# Fitting a minibinder to the helical face of Alba

An exposed helix poses an awkward chemical problem: a binder must shield its nonpolar side chains from water while accommodating the charged groups nearby. On Alba, an archaeal DNA/RNA-binding protein, the site considered here combined leucine, valine, methionine and aromatic side chains with a lysine and an arginine. Every structure and effect below came from a computer model's assessment of the predicted interface, not from measurement.

Target sequence: MSQGQPSETKRTYPPNVVLIGKKPTLVYAVASLMQINSTGEAVLKARGRAISKAVDVVEILKRRFLGDQFRIKDIKIGTETLPPTAEGLRERNVSTIEITLNKVTA

Starting binder, 86 residues: SNYAGRLLTVDELDELLMEIVEGLSEEARGYIRAGDREGLKRFLREVFKNDEKYRRIADAFALISENILISFLVYVMYMKAEAEAQ

Co-folded model of the target and the binder:
């Protein structure tokens, strides 16, 4: 497959984190919902081009499936500095987002 | 905590969802062609009730309601049918 580093090498995430990657949007939506129902909260993390997909996941859950059953607790945007992909290249800055979803309590 | 604390990876979720979608694709196309979204939902409920293989797969999604799982599946089946028609 492609070589290069995973986007976040050697890190472990808390169980409530859903890392948004290249799989279909609905897979991440199901994963997010299972996480919300398991622990009460899911944190969607995305970088660069995956940010739009993270927003799509939230919008699909809200508009098509859950409506008033969850809410967006927090949205954090930022920048990560990534190491160069090869020797001699410069560090890269990529935009990041973290979207926290939680279960609406009655 | 084994079922409630057991989190499937995104890869495992993808594989299980696609097994249902592909395994039932012919029946789904019939309902979609007829414009019968509610019939497709009933069909999926009956499969999950009566077919042990699909019941076991659906049980992997026990952290969400069956109605929500069915809604996700119907959405995917419609998207696949649209893509195939092009």
């Amino acid at each position: 497959m492609s070589q290069g580093q995973p986007s976040e090498t050697k890190r472990t995430y808390p169980p409530n984190v859903v890392l948004i990657g290249k799989k279909p949007t609905l897979v991440y939506a199901v994963a997010s919902l299972m996480q919300i129902n398991s622990t009460g909260e899911a944190v969607l993390k995305a970088r660069g081009r995956a940010i739009s997909k993270a927003v799509d996941v939230v919008e699909i859950l809200k508009r098509r499936f859950l409506g008033d059953q969850f809410r967006i607790k927090d949205i954090k945007i930022g920048t990560e500095t990534l190491p160069p992909t090869a020797e001699g290249l410069r560090e890269r800055n990529v935009s990041t987002i973290e979207i926290t979803l939680n279960k609406v309590t009655a | 905590s084994n079922y409630a604390g057991r989190l499937l990876t995104v890869d495992e979720l993808d594989e299980l969802l696609m097994e249902i979608v592909e395994g039932l694709s012919e029946e789904a196309r019939g309902y979609i062609r007829a414009g019968d979204r509610e019939g497709l939902k009933r069909f999926l409920r009956e499969v999950f009730k009566n077919d042990e293989k699909y019941r076991r797969i659906a049980d992997a999604f026990a952290l969400i309601s069956e109605n929500i799982l069915i809604s996700f599946l119907v959405y995917v089946m419609y998207m696949k049918a649209e893509a195939e028609a092009q």

Each trial introduced one or two mutations into the template, meaning the best design up to that point.

## The nonpolar face and its surroundings

Trial 1 changed I to E at position 64 and I to Y at position 68. Binder I64, in a loop, had touched target L33 and M34, while I68, in helix 4, had rested on target L33. Predicted affinity was lower, and the starting design remained the template. The variant could not be placed reliably on Alba. A charge or a bulky ring may have suited this nonpolar patch poorly, but the two effects were not separated.

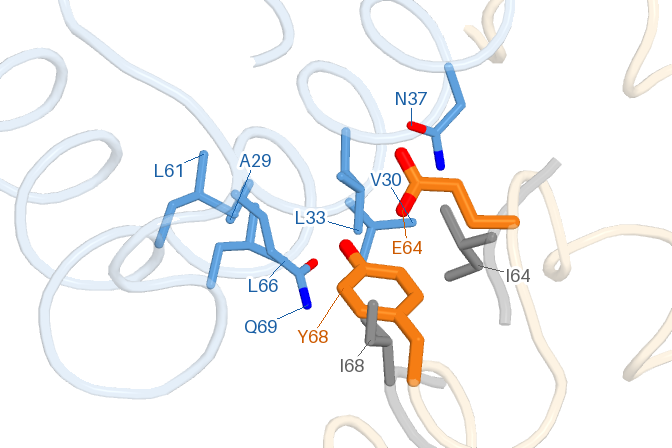
I to E at position 64 and I to Y at position 68, laid onto the earlier pose near target L33 and N37, with old side chains gray, new ones orange and target residues blue. These views use one predicted model apiece and draw its polar contacts as dashes; the text follows the consensus of the predictions, so the two can differ.

Trial 2 changed L to T at position 13, in helix 1, and F to V at position 72, in helix 4. The leucine had contacted target A31 and M34, and the phenylalanine target L26, V30 and F65. The pair was predicted to strengthen binding and entered the template. Binder T13 now met target V27, V30 and M34, V72 kept the ring's partners, and binder L7 and L8 reached target M34. Smaller side chains may have let the binder settle differently, though neither mutation could be credited alone.

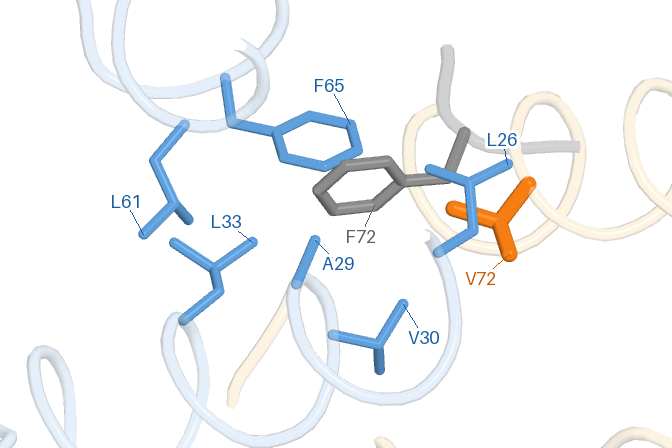
F to V at position 72, beside target L26, V30 and F65.

Trial 3 combined L to I at position 17 with L to M at position 63. Binder L17, in helix 1, had only grazed target V27. Loop residue L63 had lain against target M34 and S38, with a backbone hydrogen bond to target N37. The variant underperformed in silico and was set aside. Both positions kept their contacts, but binder T13 lost target M34, suggesting that the altered shapes disturbed packing elsewhere.

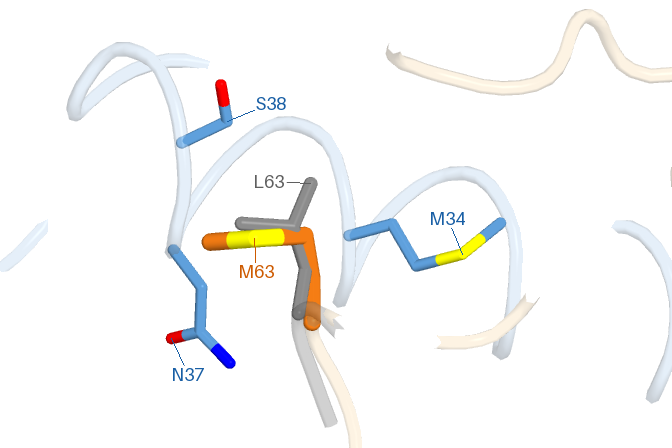
L to M at position 63, beside target M34, N37 and S38.

Trial 4 changed Y to I at position 3, a loop residue with no consistent contact with Alba. The calculation disfavored it, so tyrosine stayed. Isoleucine made no steady contact either, yet binder T13 and L63 lost target M34 and binder F61 lost target V30, while binder Y75 gained target F65. The effect was presumably indirect, and the contacts did not reveal how it arose.

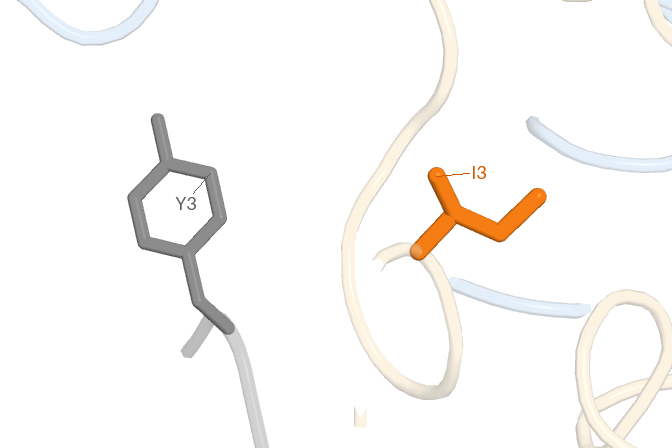
Y to I at position 3, with the old binder laid onto the new pose and no target residue near enough to draw.

Trial 5 changed V to Y at position 72, where valine had sat against target L26, V30 and F65. This variant was predicted to bind worse and was dropped. Tyrosine reached the same partners, but binder T13 lost target M34, and binder L63 lost its packing against target M34 and S38. A large ring here may have propped other parts of the interface apart, a reading consistent with trial 2.

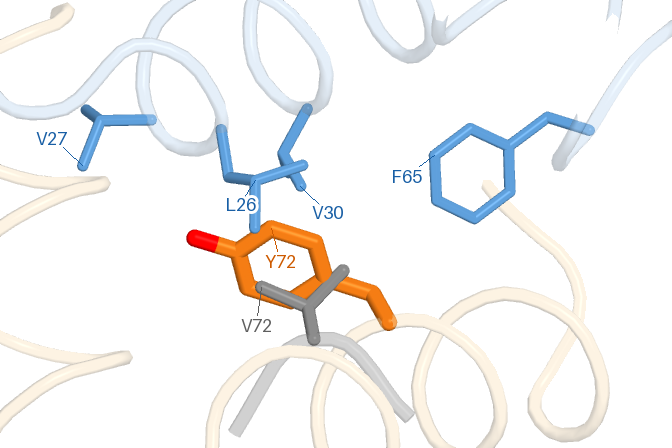
V to Y at position 72, beside target L26, V30 and F65.

## Helix 1 against target K23 and its neighbors

Trial 6 changed V to I at position 10 and T to F at position 13. Binder V10 had touched target K23 and Y28, and T13 target V27, V30 and M34. Predicted affinity was much lower, and neither mutation was kept. No dependable pose emerged. Both side chains had grown, so crowding was plausible at either position.

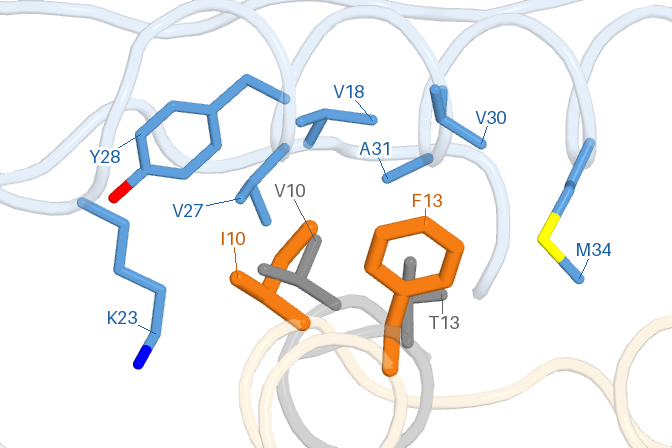
V to I at position 10 and T to F at position 13, near target K23, V27, Y28 and M34.

Trial 7 paired V to A at position 10 with D to Q at position 11. The valine had leaned on target K23 and Y28, and the aspartate had formed a salt bridge with that lysine. The calculation strongly disfavored the pair, leaving the template unchanged. The binding geometry became uncertain. Alanine offers less nonpolar surface and glutamine lacks a negative charge, so either loss could have mattered.

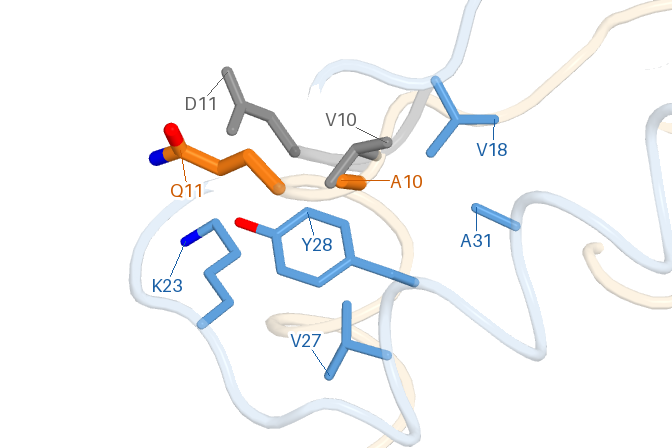
V to A at position 10 and D to Q at position 11, near target K23 and Y28.

## Helices 3 and 4 along target L26, V30 and M34

Trial 8 changed F to V at position 61, in helix 3, where the ring had covered target V30 and M34. The mutation was predicted to weaken binding greatly and was not retained. The variant had no reliable placement on Alba. Valine, though also nonpolar, was probably too short to span the same surface.

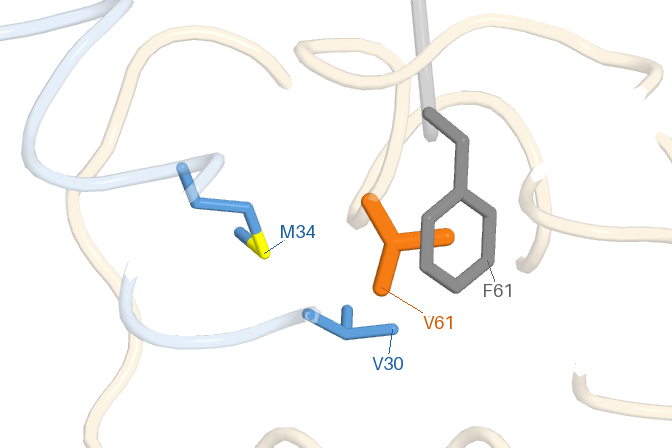
F to V at position 61, beside target V30 and M34.

Trial 9 changed V to L at position 76, in helix 4, where valine had only brushed target L26. Predicted affinity was much higher, and this variant became the template. Leucine packed against target L26, its extra length apparently closing a gap. Nonpolar side chains attract only at short range, so a small extension can matter a great deal.

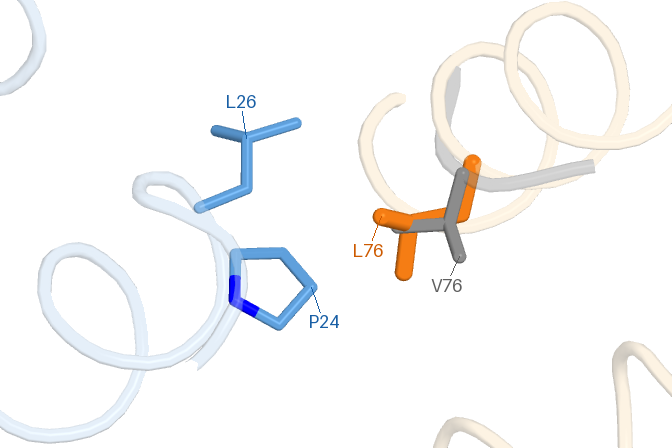
V to L at position 76, near target P24 and L26.

Trial 10 repeated F to V at position 61 on the new template, again removing the ring from target V30 and M34. The variant was predicted to bind far worse, and phenylalanine stayed. Once more the pose was uncertain, suggesting that binder L76 could not make up for the missing ring.

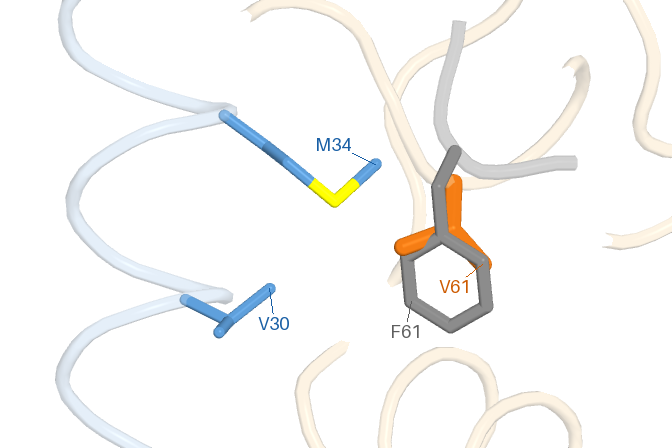
F to V at position 61, shown with target V30 and M34.

## Helices 1 and 3 from target K23 to M34

Trial 11 changed V to E at position 10, replacing the side chain that lay against target K23 and Y28. It underperformed by a wide margin in silico and was discarded. No trustworthy pose was obtained. Although a nearby lysine might seem to invite an acid, this position probably faced the lysine's hydrocarbon stem and the tyrosine ring, where burying a carboxylate would be costly.

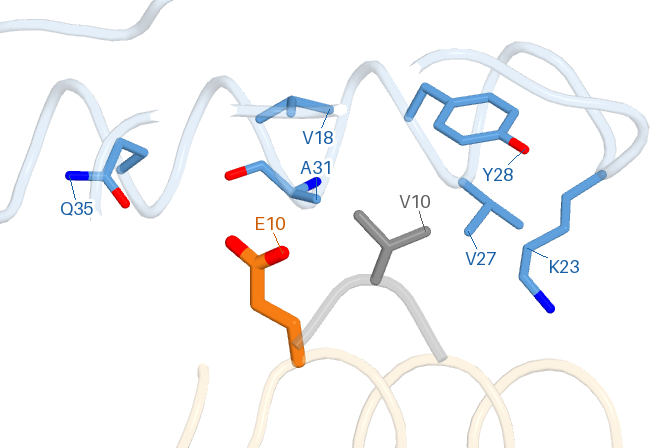
V to E at position 10, laid onto the earlier pose near target K23, V27 and Y28.

Trial 12 changed T to I at position 13, where threonine had contacted target V27, V30 and M34. The calculation favored this mutation, and it joined the template. Isoleucine kept those partners and added target A31. It branches at the same carbon as threonine but is longer and wholly nonpolar, so it likely preserved the fit while covering more of the helix.

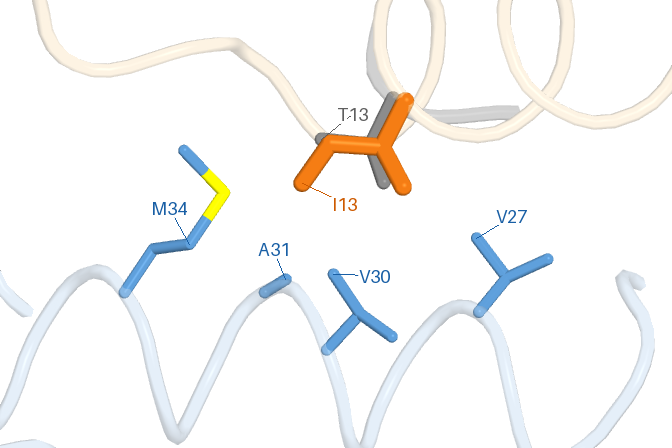
T to I at position 13, among target V27, V30, A31 and M34.

Trial 13 changed V to M at position 10 and D to H at position 14. Binder V10 had met target K23 and Y28, while D14 had touched target V27 and K23 and formed a salt bridge with the latter. Predicted affinity was far lower, and the template stood. Methionine added target V27, and histidine lay against target P24 and V27 without the salt bridge. Binder S71 gained target F65, but binder R37 came close to the like charge of target R64. Poorer charge pairing and added bulk could each have contributed.

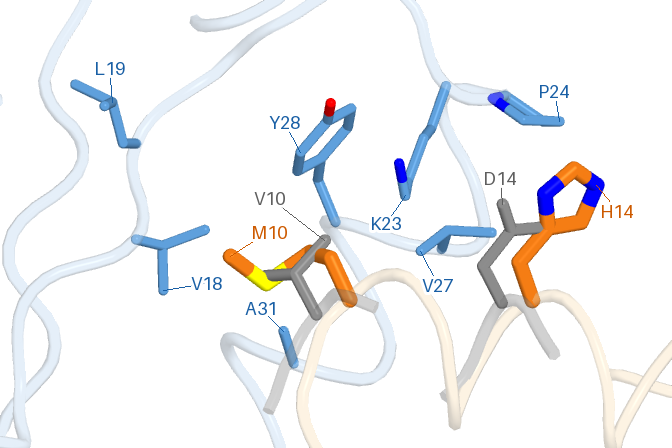
V to M at position 10 and D to H at position 14, near target K23, P24, V27 and Y28.

Trial 14 combined D to L at position 14 with F to L at position 61. The aspartate had paired with target K23 and touched V27, and the ring had rested on target V30 and M34. Together the mutations were predicted to weaken binding sharply, and both were dropped. The complex could not be modelled with confidence. Loss of the charge, the ring or both may have been responsible.

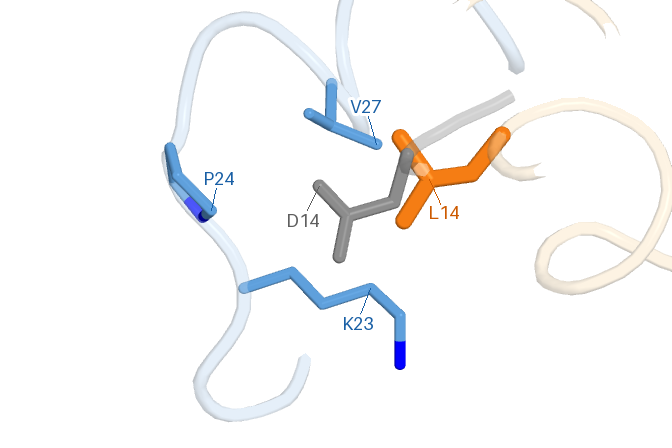
D to L at position 14, beside target K23, P24 and V27.

Trial 15 isolated V to M at position 10, the valine adjoining target K23 and Y28. This variant was predicted to bind much worse, so valine remained. Methionine kept those partners and also reached target V18 and V27, so lost contacts did not explain the result. Its long, flexible chain may have fitted poorly in a space suited to valine. The outcome of trial 13 therefore could not be assigned simply to the lost salt bridge.

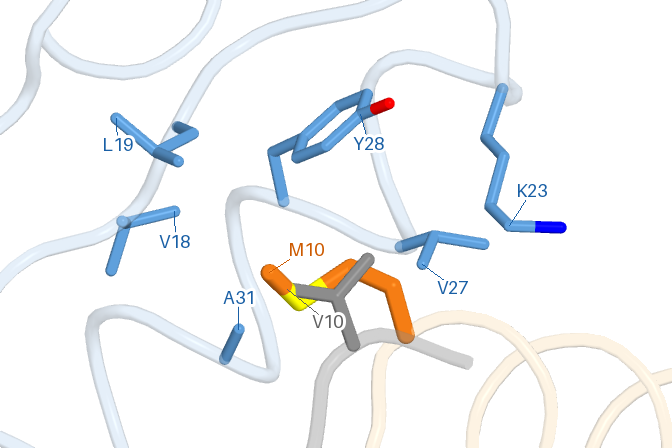
V to M at position 10, among target V18, K23, V27 and Y28.

Trial 16 changed F to W at position 61, enlarging the ring that lay over target V30 and M34. Tryptophan was strongly disfavored by the calculation and was not kept. It touched the same residues, so the contacts offered no explanation. Taken with the smaller replacements, the result suggested a need for the particular size and shape of phenylalanine.

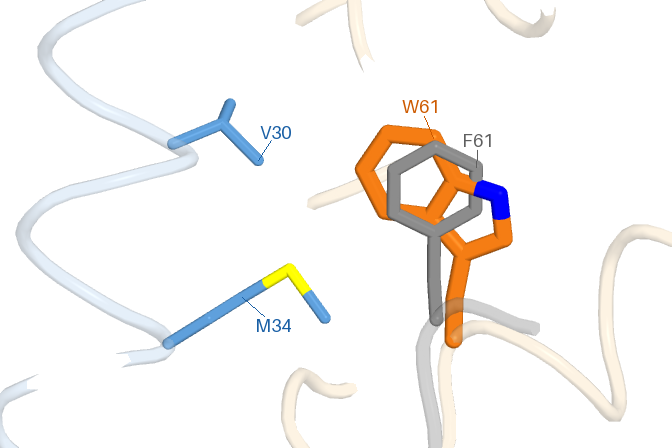
F to W at position 61, beside target V30 and M34.

## Helix 4 beside target R64 and F65

Trial 17 changed V to K at position 72, where valine had nestled among target L26, V30 and F65. Predicted affinity was much lower, and the template kept valine. No reliable pose resulted. Lysine probably brought excess length and an unpaired charge into a nonpolar hollow, with the positive target R64 nearby.

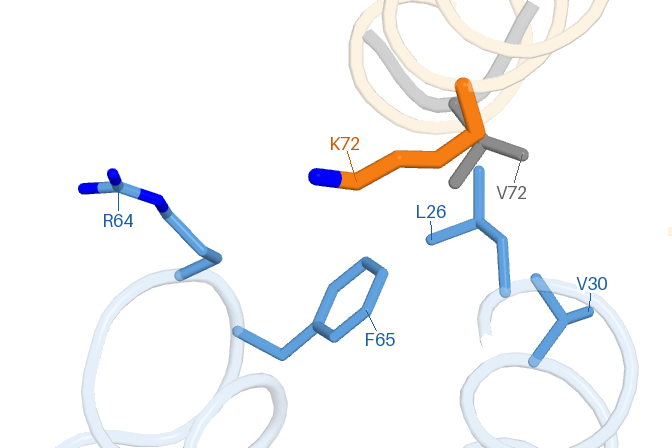
V to K at position 72, near target L26, V30, R64 and F65.

Trial 18 changed Y to D at position 75, whose ring had lain against target L26 and R64. The variant outperformed the template in silico and replaced it. Aspartate exchanged that packing for a salt bridge with target R64, and binder S71 gained a hydrogen bond to the same arginine. These polar partners likely suited its charged end better than the ring had.

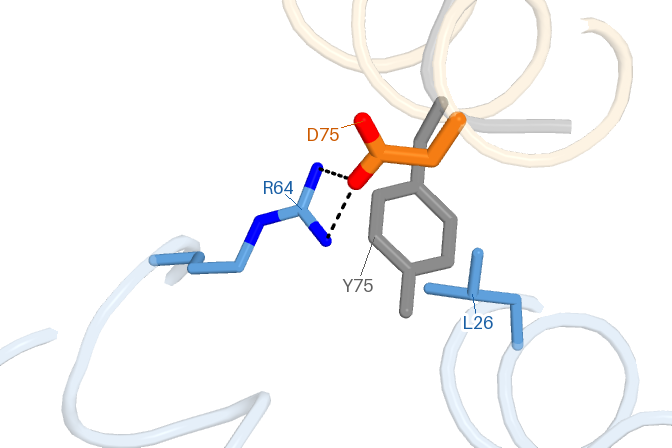
Y to D at position 75, beside target L26 and R64.

## The whole interface

The best design of the series came from trial 18: SNYAGRLLTVDEIDELLMEIVEGLSEEARGYIRAGDREGLKRFLREVFKNDEKYRRIADAFALISENILISVLVDLMYMKAEAEAQ

Relative to the start, it carried L to I at position 13, F to V at position 72, Y to D at position 75 and V to L at position 76. It was predicted to bind far better than the starting design, and its interface was modelled with confidence.

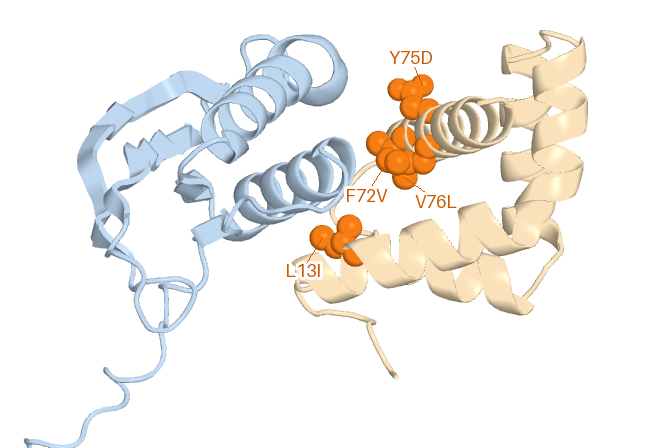
The whole final complex, with the target pale blue, the binder pale orange and side chains that differ from the start as orange spheres.

The predictions favored a closely sized nonpolar center. On the binder, this meant compact V10 against target K23 and Y28, I13 over target V27, V30, A31 and M34, and the F61 ring across target V30 and M34. In helix 4, it meant small V72 among target L26, V30 and F65, with the longer L76 reaching target L26. Binder L7, L8, L63, I64 and I68 completed the cover around target L33 and M34, although none was tested alone.

At the edges, the predictions favored acids facing Alba's positive charges. Binder D75, supported by S71, met target R64, and binder D11 and D14 met target K23, though these last two were changed only alongside other mutations. The changes to avoid, according to the calculation, were glutamate or methionine at position 10, tyrosine or lysine at position 72, and either shrinking or enlarging the phenylalanine at position 61.